The target is a TROVE domain-containing protein from Chitinophagaceae, possibly a single domain of it.

Target sequence: MSLSGNKKKVDVIDKVLEACYQYNKDALFVMSLMHQYEERGSLSKKQLEGLVAKARKVPDMPVGWLAAVEAIILKMPTRDKTPIDLNKQTVTDPYEKWANQCKAILQRYPGHKRVVYFDDLLQQHKPFSSIEQQELEKFYKLLIEQKK

The starting design is a 93-residue minibinder: SELERRRRRYERAVRELMDYALDALRAVSGVDMGELERIMRRYAGDPEELAFRILMLALENMEPSKWHAAFQGYRRRYRKAKRARQAVLRALQ

Computed backbone of the complex, before any changes:
């Protein structure tokens, strides 16, 4: 989660989002930005530019808030891609890896319905989709690897 | 245990959020089923994001006068799920 720092002050992006929403409640664009910001704590430069464009139309928008968001936009860098590991080895059975991940999660969280579903797929020897593989890895990182 | 109670609370909150989004989707007509399938495949690994994308699809097919109430109902349930997720994460440390 991207937080502004150790000592929190007014979250100007959140304030601008809420003001835009109150002014134009039927704007699906603003709703989508609100959801992403609440989940990720950040918006892209393009998204912030779009937000400022909407915010300029709001009559009671504090000019200081707009200026603060514009300053954030000016400081934003371009994101670089992470290099892909090209080291290839003889592939072991990937179902063993997924089975171990499911077992680890279900040992601690036996009622996790989505992972129970994955476990059912493995027991039936059915393939995981690429999305399902990414989902299982996300659950494993969240529920197992983040434990001390 | 406390961790198990927090985990169950999280699972219930996510179910309620998904049910809310699906109820909204079922209440509208004209939904592009191909788009729904694409959303289901793309977000299958992230049930909270999936619920949001389902809600947005429902809103695209809903009278704009109903958007505010639908979105606020979603936000309340999403925040409940997010708090429950954070409580689980804190108990894991």
């Amino acid at each position: 989660m991207s937080l502004s720092g150790n000592k929190k002050k007014v979250d100007v992006i959140d304030k601008v989002l809420e003001a835009c929403y109150q002014y134009n409640k039927d704007a699906l664009f603003v709703m989508s930005l609100m959801h992403q910001y609440e989940e990720r704590g950040s918006l892209s430069k393009k998204q912030l530019e779009g937000l400022v464009a909407k915010a300029r139309k709001v009559p009671d928008m504090p000019v200081g808030w707009l200026a603060a968001v514009e300053a954030i936009i000016l400081k934003m860098p371009t994101r670089d891609k992470t290099p892909i590991d090209l080291n290839k080895q003889t592939v072991t059975d990937p179902y063993e890896k997924w089975a171990n991940q499911c077992k680890a999660i279900l040992q601690r969280y036996p009622g996790h319905k989505r992972v129970v579903y994955f476990d059912d797929l493995l027991q039936q020897h059915k393939p995981f989709s690429s999305i399902e593989q990414q989902e299982l890895e996300k659950f494993y990182k969240l529920l197992i690897e983040q434990k001390k | 245990s406390e961790l198990e109670r927090r985990r169950r609370r999280y699972e219930r909150a996510v179910r309620e959020l998904m049910d809310y989004a699906l109820d909204a989707l079922r209440a509208v007509s004209g939904v592009d089923m191909g788009e729904l399938e694409r959303i289901m495949r793309r977000y299958a690994g992230d049930p909270e994001e999936l619920a949001f994308r389902i809600l947005m699809l429902a809103l695209e097919n809903m009278e704009p006068s109903k958007w505010h109430a639908a979105f606020q109902g979603y936000r309340r349930r999403y925040r409940k799920a997010k708090r429950a997720r954070q409580a689980v994460l804190r108990a894991l440390q």

The site is mostly helical. Target residues Y21, L28, M31 and M34 offer hydrophobic surface, which runs past H35 to the acidic pair E38 and E39. The binder meets it with helices 3 and 4. All structures and outcomes here are computed, not measured. Each round changes the binder and compares it with the incumbent, the best design so far.

## Round 1

Q: Judge the R7S variant: does predicted binding drop?

A: No, it holds steady. Neither arginine nor serine makes lasting target contact from this helix 1 position, and the starting design stays.

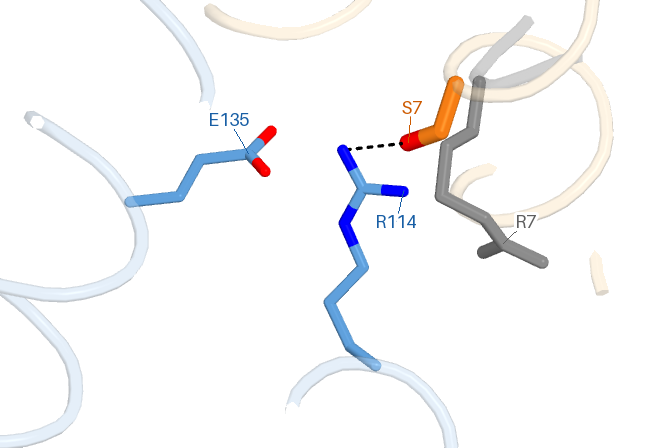
R7S near target R114 and E135, with the old side chain gray, the new one orange and target residues blue. Throughout, dashed lines are the polar contacts of just the one model drawn; some don't hold up in repeat predictions, and the text doesn't count them.

## Round 2

Q: In which direction does P64V push predicted binding?

A: Nowhere; it stays put. Neither side chain at this helix 4 position holds on to the target. Binder Y78 gains contact with target E39 while binder M56 loses target L28, and the change is dropped.

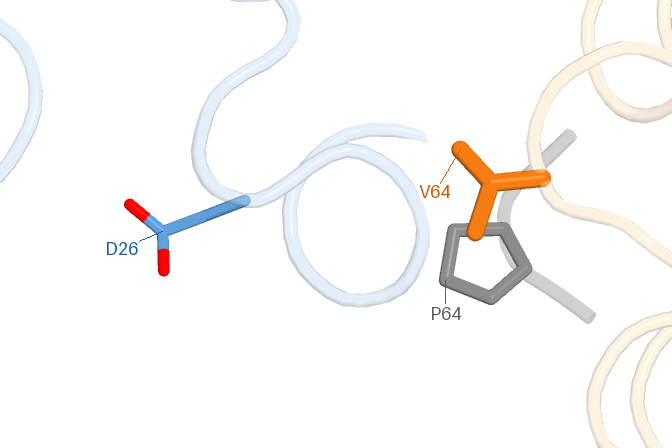
P64V beside target D26.

## Round 3

Q: Is predicted binding increased, decreased or unchanged by E49Y?

A: Decreased. On helix 3, E49 hydrogen-bonds to target H35, whereas tyrosine only grazes H35 and E39. The binder shifts, and its Y78 and R85 lose their polar links to E39. The ring seems a poor fit for this polar edge.

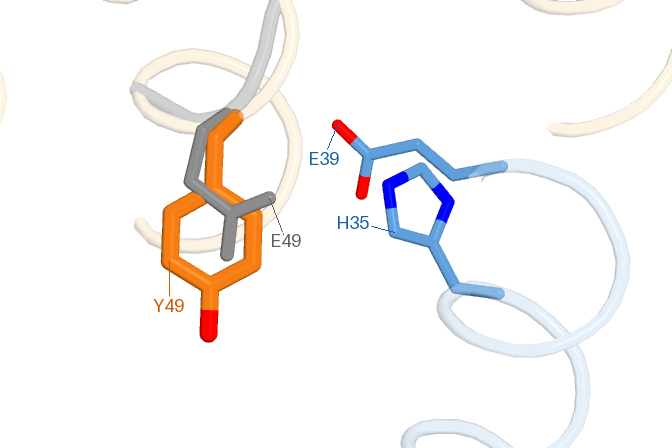
E49Y with target H35 and E39.

## Round 4

Q: Predicted gain, loss or no change from Y74K?

A: A large loss. Y74, on helix 4, rests against target H35; with lysine, the binder cannot be placed reliably. A flexible, charged chain probably cannot replace the ring's broad surface.

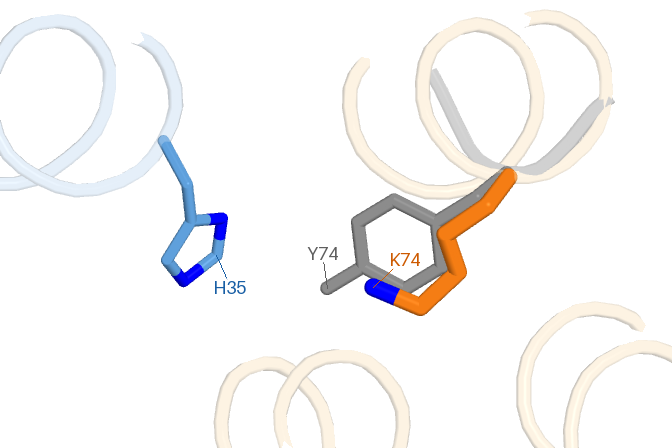
Y74K and target H35, overlaid on the earlier pose.

## Round 5

Q: Judge the W67R variant: does modelled binding drop?

A: No, it climbs. Arginine, on helix 4, touches target D26 and L28 just as tryptophan does. Its positive charge may suit the acidic D26, although no salt bridge appears. Elsewhere, binder E60, P64 and L89 gain contact with target L28, D26 and Q134, respectively. This variant becomes the incumbent.

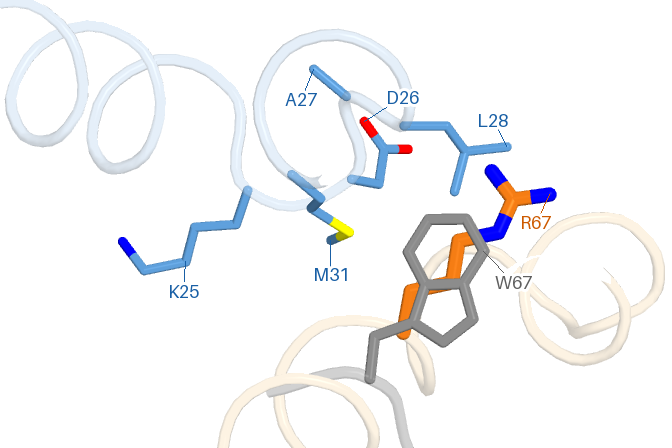
W67R among target K25, D26, A27, L28 and M31.

## Round 6

Q: In which direction do L59A and F71L push predicted binding?

A: Sharply downward. In the incumbent, L59 on helix 3 meets target L28, and F71 on helix 4 covers target Y21, M31 and M34. The variant has no dependable placement. Shrinking both likely hollows out the hydrophobic contact, but their effects cannot be separated.

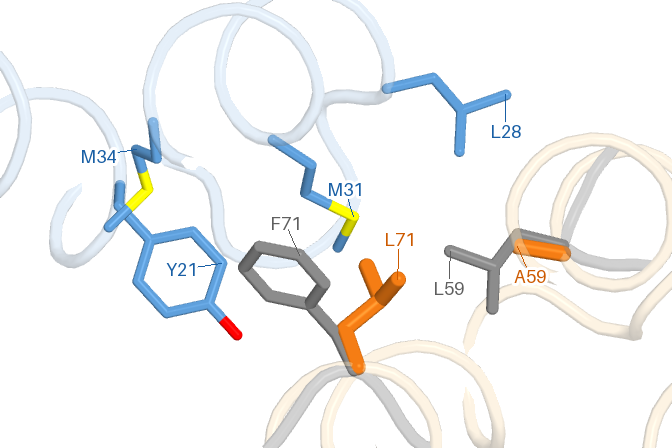
L59A and F71L with target Y21, L28, M31 and M34.

## Round 7

Q: Classify the predicted effect of R53Q with K80R.

A: Unchanged. Position 53 on helix 3 and position 80 on helix 4 lack stable target contacts before and after. Some contacts elsewhere lapse, including binder R75's salt bridge to target E18, at no apparent cost. The incumbent stays.

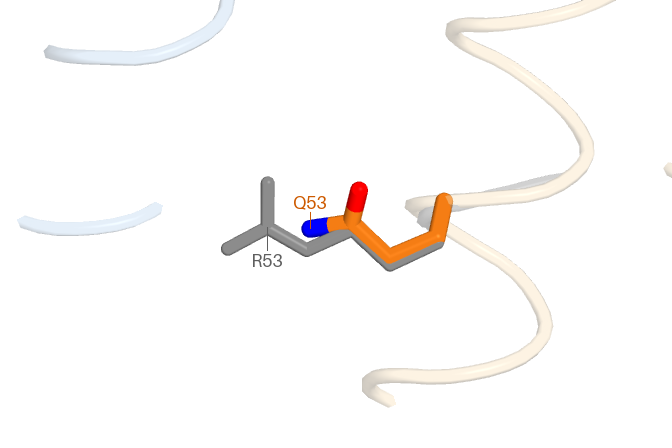
R53Q, with no target residue near enough to draw.

## Round 8

Q: Gain, loss or no change in modelled binding from Y78F?

A: No change. This helix 4 tyrosine lies against target E38, and phenylalanine reaches H35, E38 and E39. The ring appears sufficient without its hydroxyl, but the incumbent keeps tyrosine.

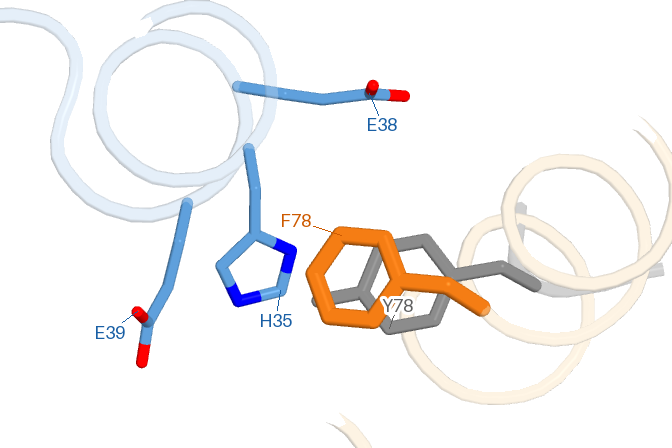
Y78F with target H35, E38 and E39.

## Round 9

Q: Judge the L59H variant: does predicted binding drop?

A: Yes, steeply. Leucine contacts target L28, while histidine leaves the binding arrangement uncertain. A polar ring is probably a poor partner for that greasy side chain. This also suggests that losing L59 could have contributed in round 6.

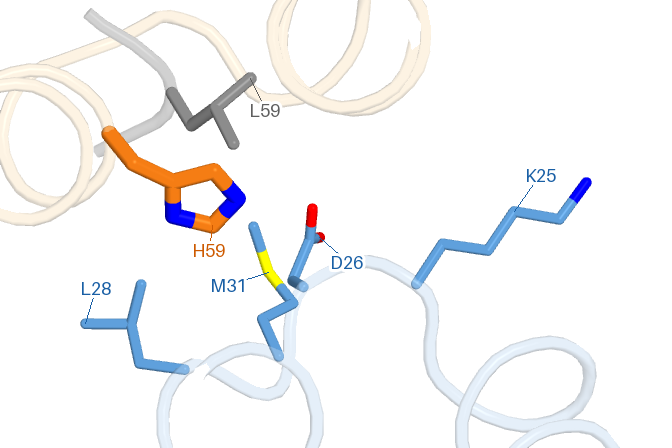
L59H near target K25, D26, L28 and M31.

## Round 10

Q: Which way do E60D and Y74P push predicted binding?

A: Far downward. E60 on helix 3 touches target L28 and Y74 touches target H35; the variant yields no trustworthy complex. Aspartate has less reach, and proline both removes the ring and tends to break helices. Round 4 makes position 74 the likelier culprit, though neither change is isolated.

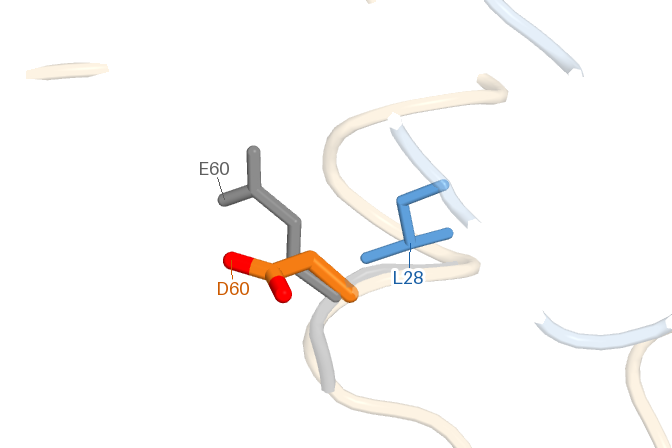
E60D beside target L28, overlaid on the earlier pose.

## Round 11

Q: Classify the predicted effect of R7D with K82Y.

A: Decreased. In this incumbent, R7 lies against the like-charged target R114, and K82 on helix 4 hydrogen-bonds to the backbone of target E38. The binder moves: D7 forms a salt bridge with target R108, and Y82 meets target L3 and S4. Binder Y10, R85 and V88 all leave target I131, and the new contacts apparently fail to compensate.

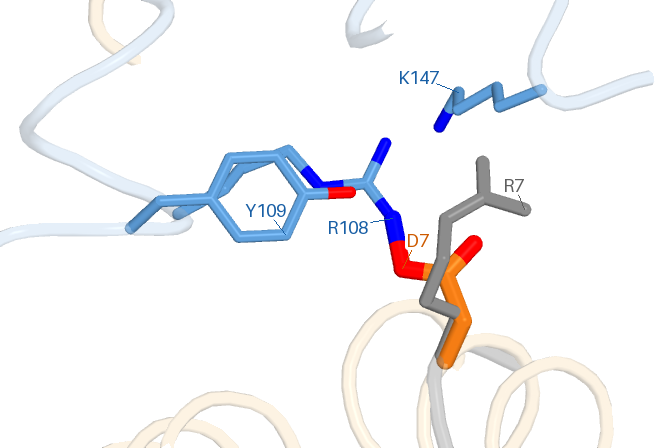
R7D with target R108, Y109 and K147.

## Round 12

Q: Predicted gain, loss or no change from R85L?

A: No change. Arginine on helix 4 leans on target I131; leucine does too, and adds Q134. Hydrocarbon contact seems to serve here with or without a charge. The incumbent keeps R85.

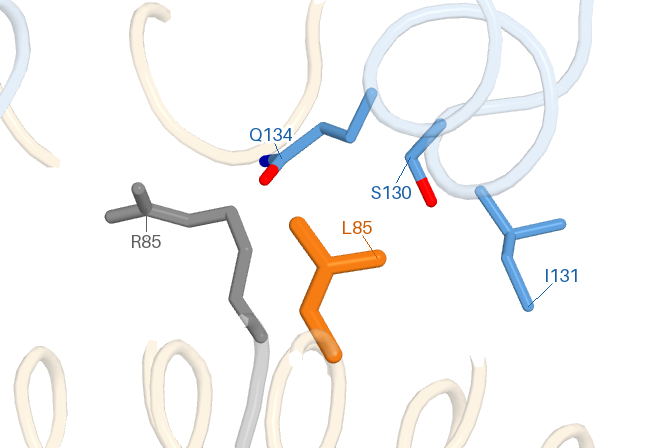
R85L with target S130, I131 and Q134.

## Round 13

Q: Judge the K82G variant: does computed binding drop?

A: Yes, it drops. Glycine loses lysine's hydrogen bond to the target E38 backbone, and the binder repositions. That bond may help set the orientation, though glycine could also loosen helix 4.

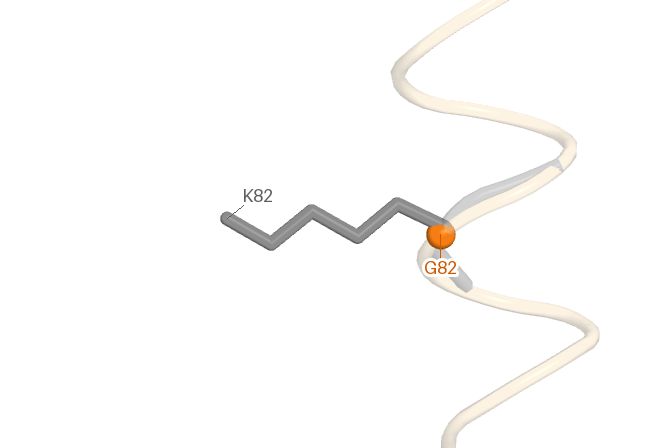
K82G, with no target residue within drawing range.

## Round 14

Q: In which direction do R53K and H68T push predicted binding?

A: Strongly downward. Position 53 again has no lasting target contact. H68, on helix 4, hydrogen-bonds to target Y21 and rests against both Y21 and K25. Threonine keeps K25 and bonds to its backbone, but loses Y21. That is the likely cause, though H68T is not tested alone.

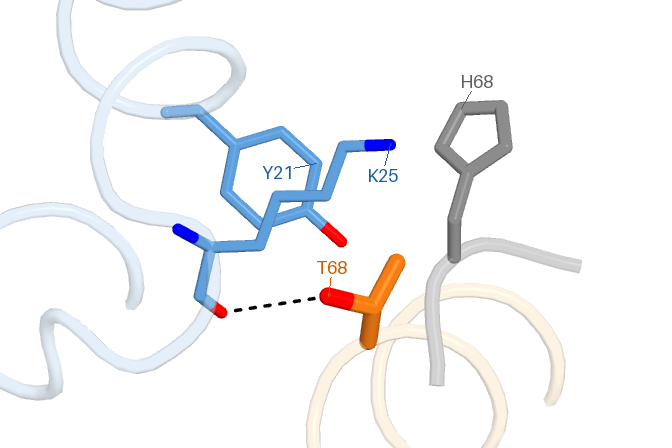
H68T with target Y21 and K25.

## Round 15

Q: Classify the predicted effect of R7I with F52V.

A: Greatly decreased. Isoleucine keeps R7's contact with target R114 without the like charge. On helix 3, F52 spans target S32 and H35, but valine reaches only H35. The binder shifts, and its M56 moves from target L28 to M31 and S32. The missing ring is a plausible cause, but the pair shares the result.

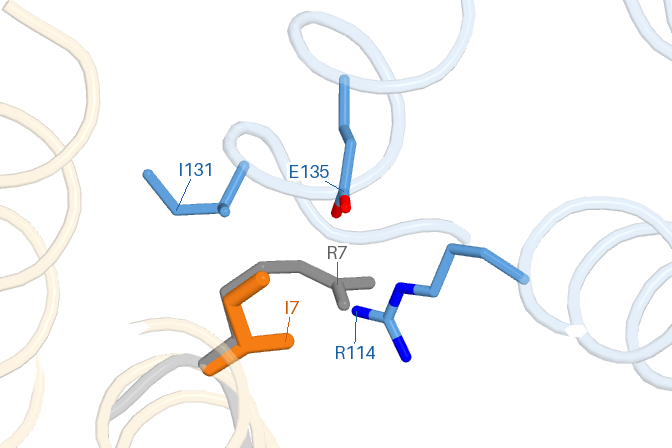
R7I with target R114, I131 and E135.

## Round 16

Q: Predicted gain, loss or no change from E49R with N61H?

A: Gain. In the incumbent, E49 only brushes target H35. Arginine lies along target E39 and forms a salt bridge with it, despite the nearby positive target R40. Position 61, also on helix 3, makes no consistent target contact either way. The new charge pairing probably explains the gain, though it is not isolated. Both changes enter the new incumbent.

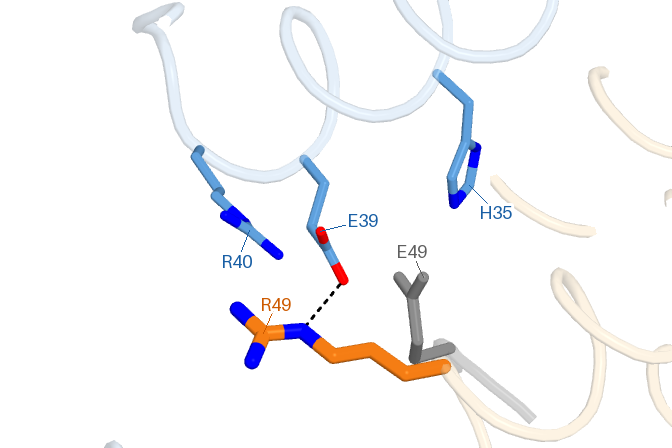
E49R with target H35, E39 and R40.

## Round 17

Q: Judge the F52N variant: does predicted binding drop?

A: Yes, severely. Asparagine touches and hydrogen-bonds to target H35 but gives up phenylalanine's contact with S32. As in round 15, binder M56 leaves target L28; binder R75 also loses its salt bridge to target E38. A hydrogen bond seems no substitute for the ring's bulk.

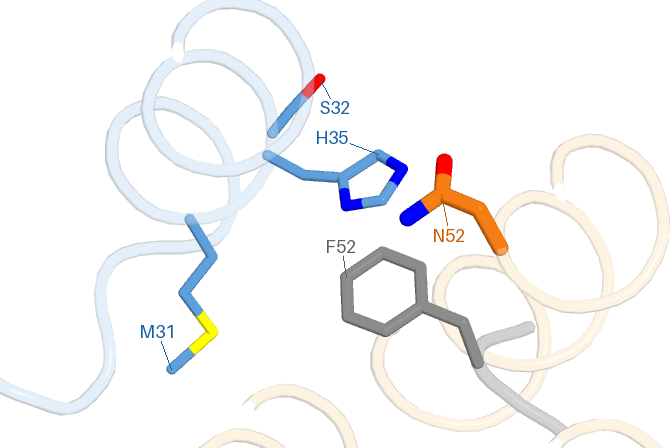
F52N with target M31, S32 and H35.

## Round 18

Q: Which way do R67I and K82Q push predicted binding?

A: Steeply downward. Isoleucine keeps target D26 but trades L28 for M31, and glutamine loses K82's bond to the target E38 backbone. The binder shifts, losing contacts that include its R49 against target E39. Both changes remove a positive charge facing an acidic region, and either may contribute.

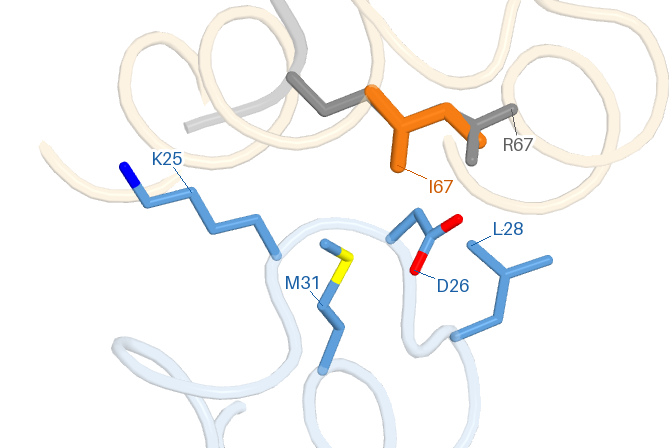
R67I among target K25, D26, L28 and M31.

## What the target wants

The best design comes from round 16 and carries W67R, E49R and N61H. Its interface is confidently modelled, and its predicted binding is far better than the starting design's.

Final sequence: SELERRRRRYERAVRELMDYALDALRAVSGVDMGELERIMRRYAGDPERLAFRILMLALEHMEPSKRHAAFQGYRRRYRKAKRARQAVLRALQ

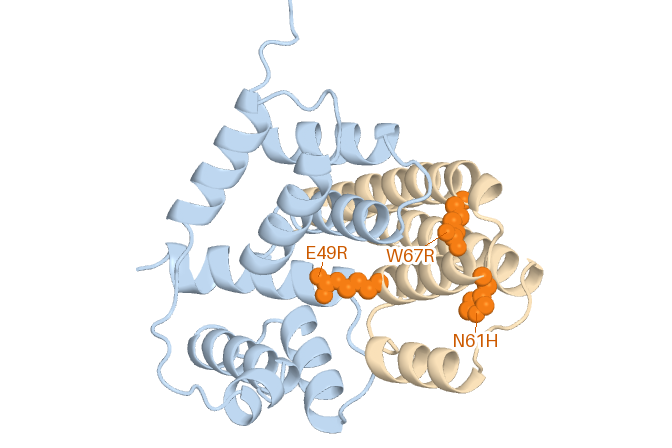
The final complex, with the target pale blue, the binder pale orange and side chains that differ from the start as orange spheres.

The predictions favor a well-filled hydrophobic center, with binder L59 against target L28 and the ring of binder F52 across target S32 and H35. Binder F71 and H68, which engage target Y21, look worth keeping, although each is changed only in a pair. Both variants lacking binder Y74 fare badly, even though its contact with target H35 is absent from the final model.

Around that center, the predictions favor long, positive binder side chains facing target acids: R67 by D26, R49 at E39 and K82 at the E38 backbone. Binder R75 and R79 also form salt bridges with E38 but are untested. Binder position 78 accepts either tyrosine or phenylalanine, and position 85 accepts arginine or leucine against target I131.

The changes to avoid, on these predictions, are small or polar replacements at binder 52 and 59, lysine or proline at 74, tyrosine at 49 and glycine at 82.